How does an antibody hold a surface where acidic side chains sit right beside greasy ones? Carboxylates give up water reluctantly and need hydrogen bonds or positive charges in return, while their nonpolar neighbors are best covered snugly. That is the problem at this site on mitochondrial inner membrane protease subunit 2 from Euthyneura. Every structure and binding effect here is a computer prediction, not a measurement.

Target sequence: MVAVKLILKRLLKGLVIAGPPYIAFTDLFYVVRTVDGISMQPTLNPDGDNIDFVLLNRWSTTDIERGDIISLISPKDPTTWLIKRVVALEGDQVKADSCFEEICDVPKGHCWVEGDNRKCSMDSNNFGPVSLGLVTAKATHVIWPPSRWGTLDKKEVTGDRVTLREQVQRGKVFFGWEQ

Starting antibody Fv: VH: QVQLQQSDAELVKPGASVKISCKASGYTLYLPPFHWVKQKPEQGLEWIGYIYSDGSLEKYNEKFKGKATLTADKSSSTAYMQLNSLTSEDSAVYFCKMTHRNYWGQGTTLTVSS VL: DIVMTQSQKFMSTSLGNRVSVTCKASQNIDKYLAWFQQKPGQSPKTLIYSASNRNSGVPDRFTGSGSGTDFTLTINNVQSEDLAEYFCQQSYNYPLTFGGGTKLEIK

This is the structural model for those sequences.
């Protein structure tokens, strides 16, 4: 009886002692940033009067998926940071809905990014596909305001405007379109 | 805004090759892909293909595969179209353009004479 | 390949009149159609994109309409500088294809 209680106390202490270092390790590559502007409405800054704080994961920038919200260096101004949604990846086709181009093939090593507020966004419809090398972090959570605390949802991007590379390849023999 | 300057008119013999250039200027940090279009006298327009300014991706109209070869030099912001095995059917005005908007080159007249 | 058909190759009109240039696609291209104007010896100039949106600097007398397969460019109050050839182009799928053109003459 006493020996079993002592063992259980040691195991509980071990969990309590190991928990904070583990949590700190997983947080080492996260940063909190304010979201300026309205380009991601209604997802971010939905009422325009408040500034959201988002949690950015800097570690996992190598596994960007369609629907992710990312931070990136502006292609037009290297001193400016942007936050946008990944709409398309390499091999996808996007029918752009602006004055840039109506069909855009996303090259290897690039992605197509758009603001959720289509009317008020400076994004790939203005500057084209963005090199993955400009991606700095993946946004994972809204931290502030407390009323909207939580995860940022992946948004389904399979609309009439985007043709996924799997659908493009299904219509033609795989060939290395890059050739 | 963006301006596209094409190379001068060419007069060439059948069977030869020609390389038409298109230089972009007046852009900021991003340069859209170069599209190439053929216009025969008294006929419509045909899309040849496009190439990104860094050469990262190119696409051809199947009709022009083997006839046209697209290349690009990012450092000079210049795209090139090489036309091979020229015949009288290749006599046309060739345009480069970047978007549906108003970024069109002045055109390059190619005359293939026997 | 998507075939773009402009049934009228030539049209004649008088100054101040209204003319309509038509374009038909061989399949549904939604709104992905542009209209170009080409004056003799010049490069094409985009008038309308996405079927109905005027390009910057294009006079209000040019309007685009239609969707799906049937599209119309309407020129109200025709001016002497509107003497040109007009082309449609689809941008729905590769290869990009053009209509055969409609030459507008002013009598």
């Amino acid at each position: 009886m006493v020996a079993v209680k002592l063992i259980l106390k040691r195991l509980l202490k071990g969990l309590v002692i190991a928990g904070p270092p583990y949590i700190a390790f997983t947080d080492l590559f996260y940063v909190v940033r304010t979201v300026d502007g309205i380009s991601m409405q209604p997802t971010l800054n939905p009422d325009g009067d408040n500034i959201d704080f988002v949690l950015l994961n800097r570690w996992s920038t190598t596994d960007i998926e369609r629907g992710d919200i990312i931070s990136l260096i502006s292609p037009k101004d290297p001193t400016t940071w942007l936050i946008k949604r990944v709409v398309a990846l390499e091999g996808d086709q996007v029918k752009a809905d602006s004055c840039f181009e109506e069909i855009c093939d996303v090259p290897k090593g690039h992605c197509w990014v758009e603001g959720d507020n289509r009317k008020c966004s400076m994004d790939s419809n203005n500057f084209g596909p963005v090199s993955l090398g400009l991606v700095t972090a993946k946004a994972t959570h809204v931290i502030w305001p407390p009323s909207r605390w939580g995860t940022l949802d992946k948004k389904e991007v399979t609309g009439d405007r985007v043709t996924l590379r799997e659908q493009v390849q299904r219509g033609k023999v795989f060939f290395g379109w890059e050739q | 805004q963006v301006q596209l300057q094409q190379s001068d008119a060419e007069l060439v013999k059948p069977g030869a090759s020609v390389k038409i250039s298109c230089k972009a200027s007046g852009y900021t940090l991003y340069l859209p892909p170069f599209h190439w279009v053929k216009q025969k006298p008294e006929q419509g327009l045909e899309w040849i293909g496009y190439i990104y300014s860094d050469g990262s991706l190119e696409k051809y109209n199947e009709k022009f595969k083997g006839k046209a070869t697209l290349t690009a030099d990012k450092s000079s912001s210049t795209a090139y179209m090489q036309l091979n095995s020229l015949t009288s059917e290749d006599s046309a005005v060739y345009f480069c353009k970047m978007t549906h908007r108003n970024y069109w080159g002045q055109g390059t007249t190619l005359t293939v004479s026997s | 390949d998507i075939v773009m058909t402009q049934s009228q190759k030539f049209m004649s009109t008088s100054l101040g009149n209204r003319v309509s240039v038509t374009c038909k696609a061989s399949q549904n291209i939604d709104k992905y159609l542009a209209w170009f104007q080409q004056k003799p010896g010049q490069s094409p100039k985009t008038l309308i994109y996405s079927a109905s949106n005027r390009n910057s600097g294009v006079p209000d007398r040019f309007t685009g309409s239609g969707s799906g397969t049937d599209f119309t460019l309407t020129i109200n109050n025709v001016q002497s500088e509107d003497l040109a050839e007009y082309f449609c182009q689809q941008s729905y799928n590769y290869p990009l294809t053009f209509g055969g053109g409609t030459k507008l003459e002013i009598k």

Numbering runs sequentially along each chain. At the start, the heavy chain covers target Phe100, Glu101 and Pro107, the light chain reaches target Lys95, Asp97 and Ile103, and both meet target Glu102 and Asp105. Each trial is compared with the template, the best design so far.

The first trial, light-chain Y49W/S91A/L96A, is far less likely to bind, by the model. No reliable pose emerges. Alanine cannot make light-chain Ser91's hydrogen bond to target Glu102, but the other two positions also border the site, so the cause is unclear.

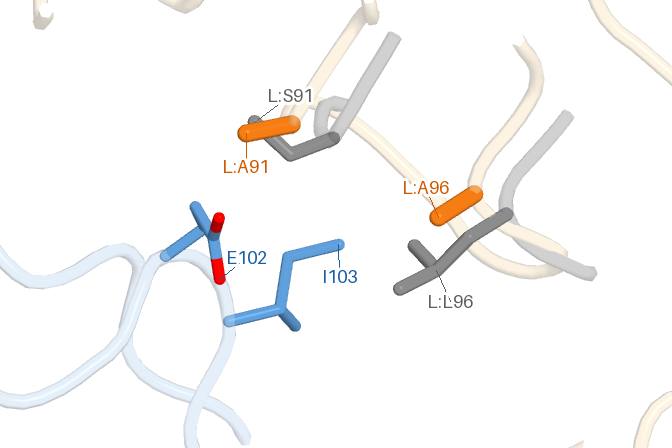
Light-chain S91A/L96A near target Glu102 and Ile103, with old side chains gray, new ones orange and target residues blue. Only one of the repeated predictions is pictured each time, with dashes for its possible hydrogen bonds; the text goes by what most predictions agree on, which may be fewer bonds.

With heavy-chain Y50N/K59Y/T99F, predicted binding also becomes much less likely, and the model cannot place the antibody with confidence. Heavy-chain Tyr50 and Lys59 gave target Asp105 a hydrogen bond and a salt bridge. Replacing both may strand that carboxylate, while phenylalanine could crowd target Phe100.

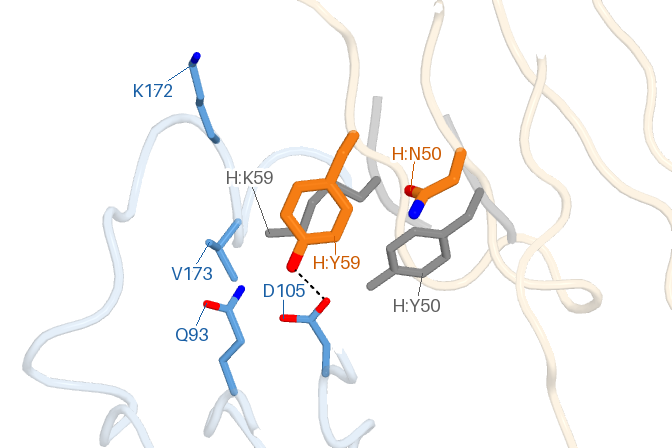
Heavy-chain Y50N/K59Y near target Gln93 and Asp105.

Light-chain Y92I/Y94L lowers the modelled chance of binding sharply. Again there is no dependable pose. The first tyrosine lay against target Lys95; the second covered target Ile103 and hydrogen-bonded to Asp105. Aliphatic replacements offer neither a flat ring nor a hydroxyl.

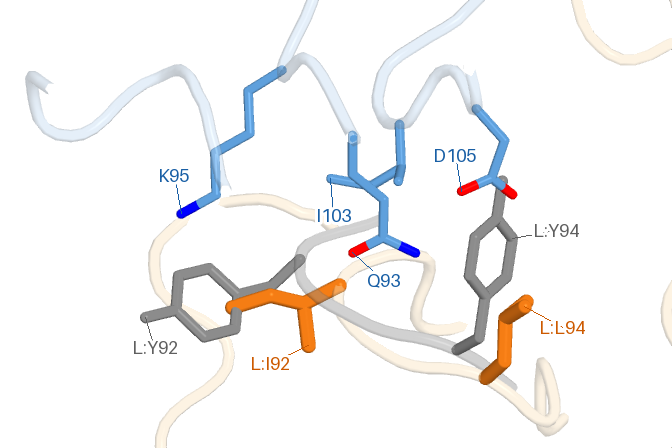
Light-chain Y92I/Y94L near target Lys95, Ile103 and Asp105.

Light-chain D30S/Y32F/Y94S is about as likely to bind as the template, by the model, and is not kept. The pose shifts, and light-chain Phe32 touches target Asp160 and Arg161 as well as Lys95. Light-chain Ser94 gives up the bond to target Asp105, but heavy-chain Tyr50 and Tyr52 gain contacts there, perhaps compensating.

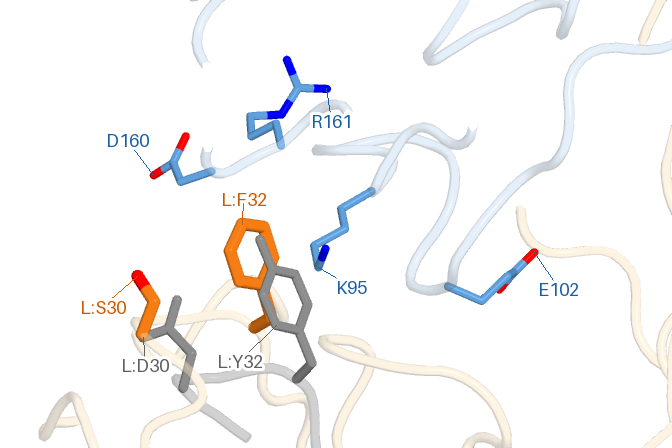
Light-chain D30S/Y32F near target Lys95, Asp160 and Arg161.

Pairing heavy-chain L29K with light-chain S91Y gives a design the model finds less likely to bind. The lysine leaves target Lys76, plausibly through repulsion, and the tyrosine rests on target Glu101 and Glu102 without serine's hydrogen bond. In the shifted pose, heavy-chain Lys97 gains a salt bridge to target Glu101, but heavy-chain Lys59 loses its own to Asp105.

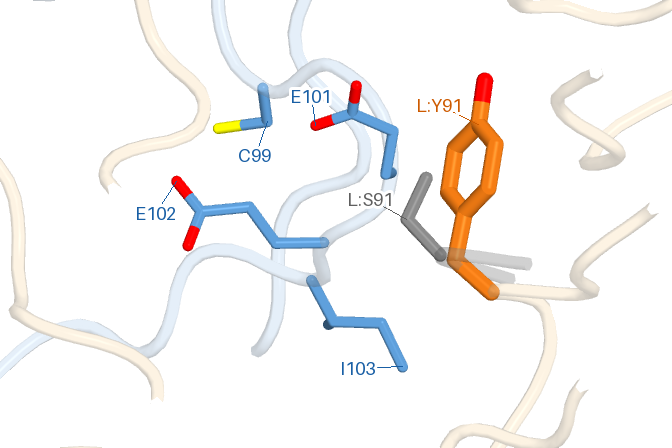
Light-chain S91Y near target Glu101 and Glu102.

Heavy-chain L29F/T99S is more likely to bind, by the model, and becomes the template. Phenylalanine keeps leucine's contact with target Lys76 and adds Phe127. Serine still touches target Phe100, now also hydrogen-bonding to its backbone and reaching Glu101. Shedding a methyl may let the hydroxyl settle closer, though either substitution could explain the gain.

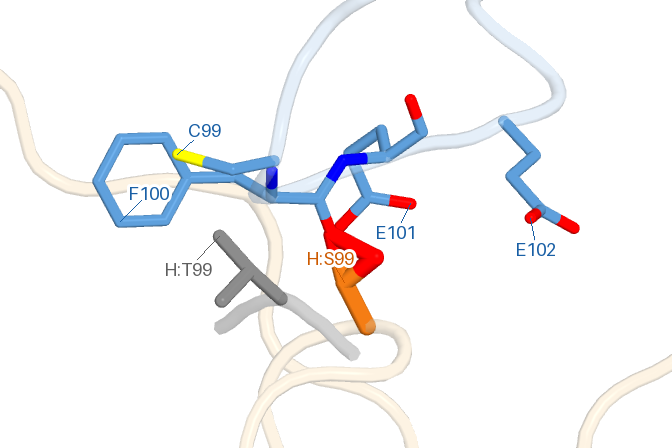
Heavy-chain T99S near target Phe100 and Glu101.

Heavy-chain Y50M with light-chain S91G/Y92G makes binding less likely in the prediction. Methionine loses tyrosine's hold on target Asp105, and the glycines only graze the target, giving up hydrogen bonds to Glu102 and Lys95. Three polar contacts go at once.

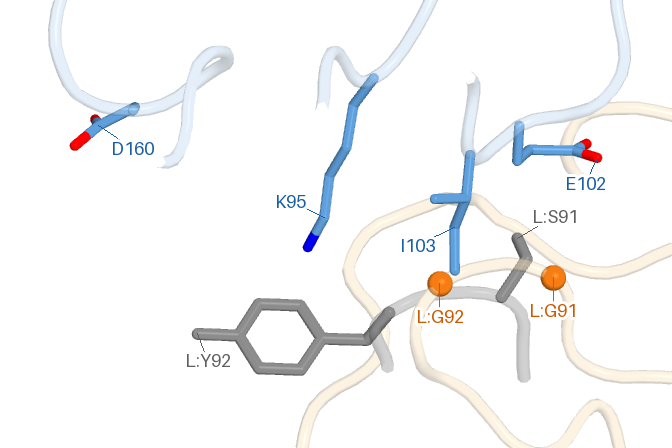
Light-chain S91G/Y92G near target Lys95, Glu102 and Ile103.

For heavy-chain F29M with light-chain Y92V/L96V, the predicted chance of binding falls steeply. Methionine retains target Lys76 but loses Phe127. Light-chain Val92 still touches target Lys95, without the backbone hydrogen bond, and light-chain Val96 no longer brushes target Ile103. These modest losses do not fully explain so large a drop.

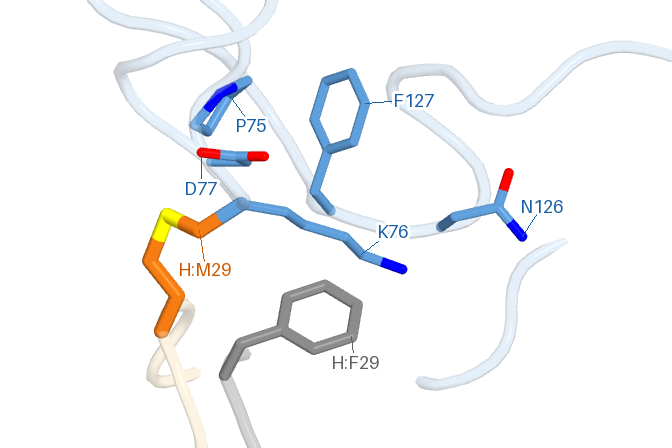
Heavy-chain F29M near target Lys76 and Phe127.

The model rates heavy-chain Y50T/Y103L with light-chain Y94Q far less likely to bind. Threonine falls short of target Asp105 and glutamine only skims it, so both tyrosine hydrogen bonds to that carboxylate vanish. Heavy-chain contacts with target Pro107 and Pro129 loosen too. Heavy-chain position 103 has no steady contact before or after.

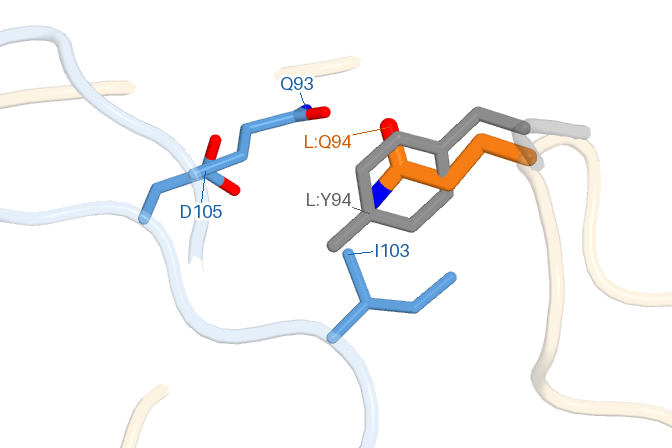
Light-chain Y94Q near target Gln93, Ile103 and Asp105.

Combining heavy-chain Y50E with light-chain Y94L leaves binding much less likely, by the model. No trustworthy pose remains. The same two hydroxyls are removed, and a negative charge is added where it would probably repel target Asp105.

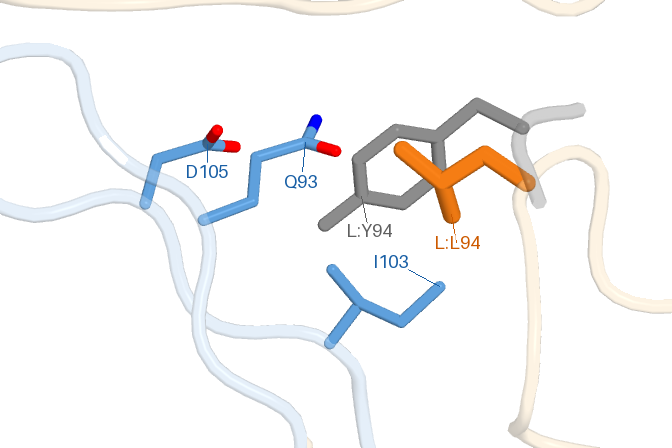
Light-chain Y94L near target Ile103 and Asp105.

Heavy-chain P33E/S56G plus light-chain Y49L is predicted to be less likely to bind. Where proline lay against target Glu101, glutamate now sits close to target Glu102, and the pose shifts. Repulsion is a reasonable suspect, since the other two positions had only faint contacts.

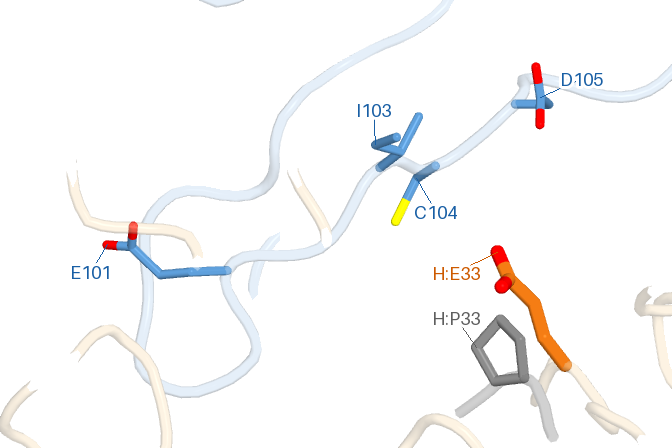
Heavy-chain P33E near target Glu101 and Ile103.

Heavy-chain F29Y/R101W leaves the modelled likelihood of binding essentially unchanged, so the template stays. Tyrosine slips off target Lys76 and Phe127. Tryptophan loses arginine's contact with target Phe100 but hydrogen-bonds to the backbone of Cys99, so gains and losses may cancel.

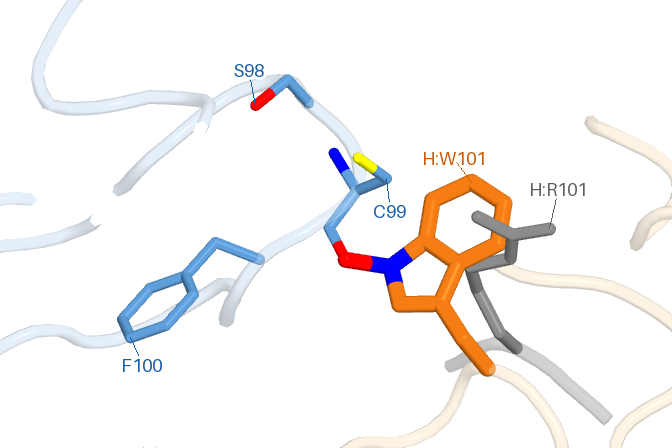
Heavy-chain R101W near target Cys99 and Phe100.

Heavy-chain S56F/L57Y with light-chain Y32E comes out far less likely to bind, by the model. No convincing pose is found. Two rings may be too bulky near target Pro107, where serine and leucine sat, and glutamate removes the ring that lay on target Lys95.

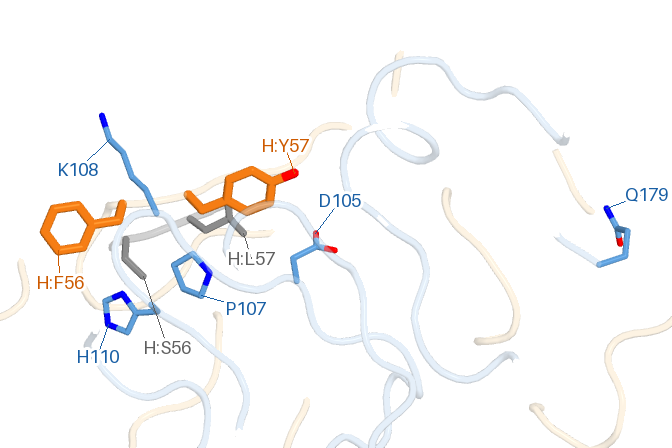
Heavy-chain S56F/L57Y near target Asp105 and Pro107.

With heavy-chain F29Y/S56T, the model sees binding as about equally likely, and the template stands. This time tyrosine keeps phenylalanine's contacts with target Lys76 and Phe127, while threonine brushes target Pro107 just as serine did.

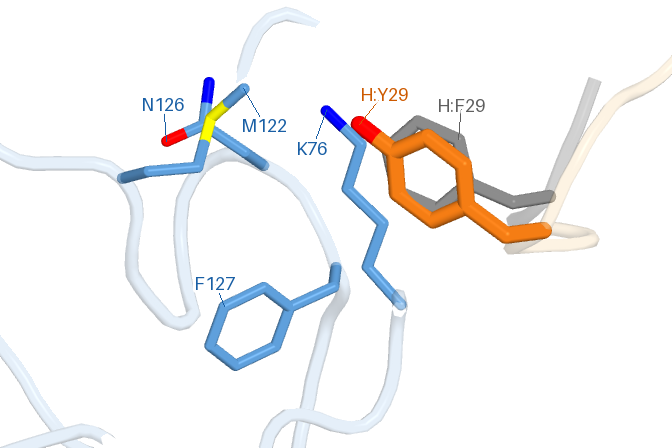
Heavy-chain F29Y near target Lys76 and Phe127.

Heavy-chain L31N/P33Q with light-chain S91G is more likely to bind, by the model, and is kept. Asparagine makes new, faint contacts with target Phe100 and His110, glutamine rests on Phe100 where proline touched Glu101, and glycine gives up the hydrogen bond to Glu102. As the pose shifts, heavy-chain Lys97 forms a salt bridge with target Glu101, and heavy-chain Tyr30 trades target Phe127 for Pro75 and a hydrogen bond to the Ser131 backbone. The gain may lie in this reseating. S91G also appeared in a poorer design, so its effect may depend on its company.

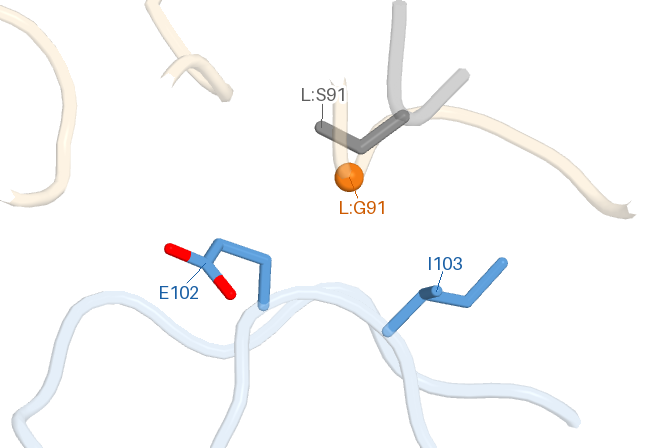
Light-chain S91G near target Glu102 and Ile103.

This is the best design overall, carrying heavy-chain L29F/L31N/P33Q/T99S and light-chain S91G. It has a confidently predicted interface and is far more likely to bind than the start, by the model.

Final sequence: VH: QVQLQQSDAELVKPGASVKISCKASGYTFYNPQFHWVKQKPEQGLEWIGYIYSDGSLEKYNEKFKGKATLTADKSSSTAYMQLNSLTSEDSAVYFCKMSHRNYWGQGTTLTVSS VL: DIVMTQSQKFMSTSLGNRVSVTCKASQNIDKYLAWFQQKPGQSPKTLIYSASNRNSGVPDRFTGSGSGTDFTLTINNVQSEDLAEYFCQQGYNYPLTFGGGTKLEIK

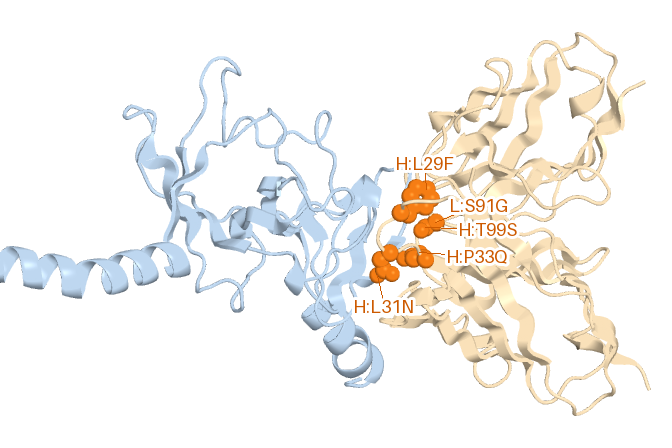
The final complex, with the target pale blue, the antibody pale orange and side chains that differ from the start as orange spheres.

The predictions favor a binder that surrounds target Asp105 with hydrogen-bond donors and a positive charge: heavy-chain Tyr50, Tyr52 and Lys59, and light-chain Tyr94. Every design replacing heavy-chain Tyr50 or light-chain Tyr92 fares worse, though neither is changed alone, whereas light-chain Tyr94 gives way to serine in one combination without evident cost. Lysines suit the other acids, with heavy-chain Lys97 at target Glu101 and light-chain Lys31 at target Asp97.

The favored packing puts aromatic rings at light-chain 32 and 92 against target Lys95, heavy-chain Tyr52 and Leu57 on target Pro107, and heavy-chain Tyr30 on target Pro75, Val130 and Leu134. Around target Phe100, the best design uses neutral polar side chains, heavy-chain Gln33 and Ser99, while the backbone of heavy-chain 100 and 101 pairs with the target's at Cys99 and Phe100. The predictions argue against new carboxylates beside the target's acids, extra bulk at heavy-chain 56 and 57 together, and stripping several partners from target Asp105 at once.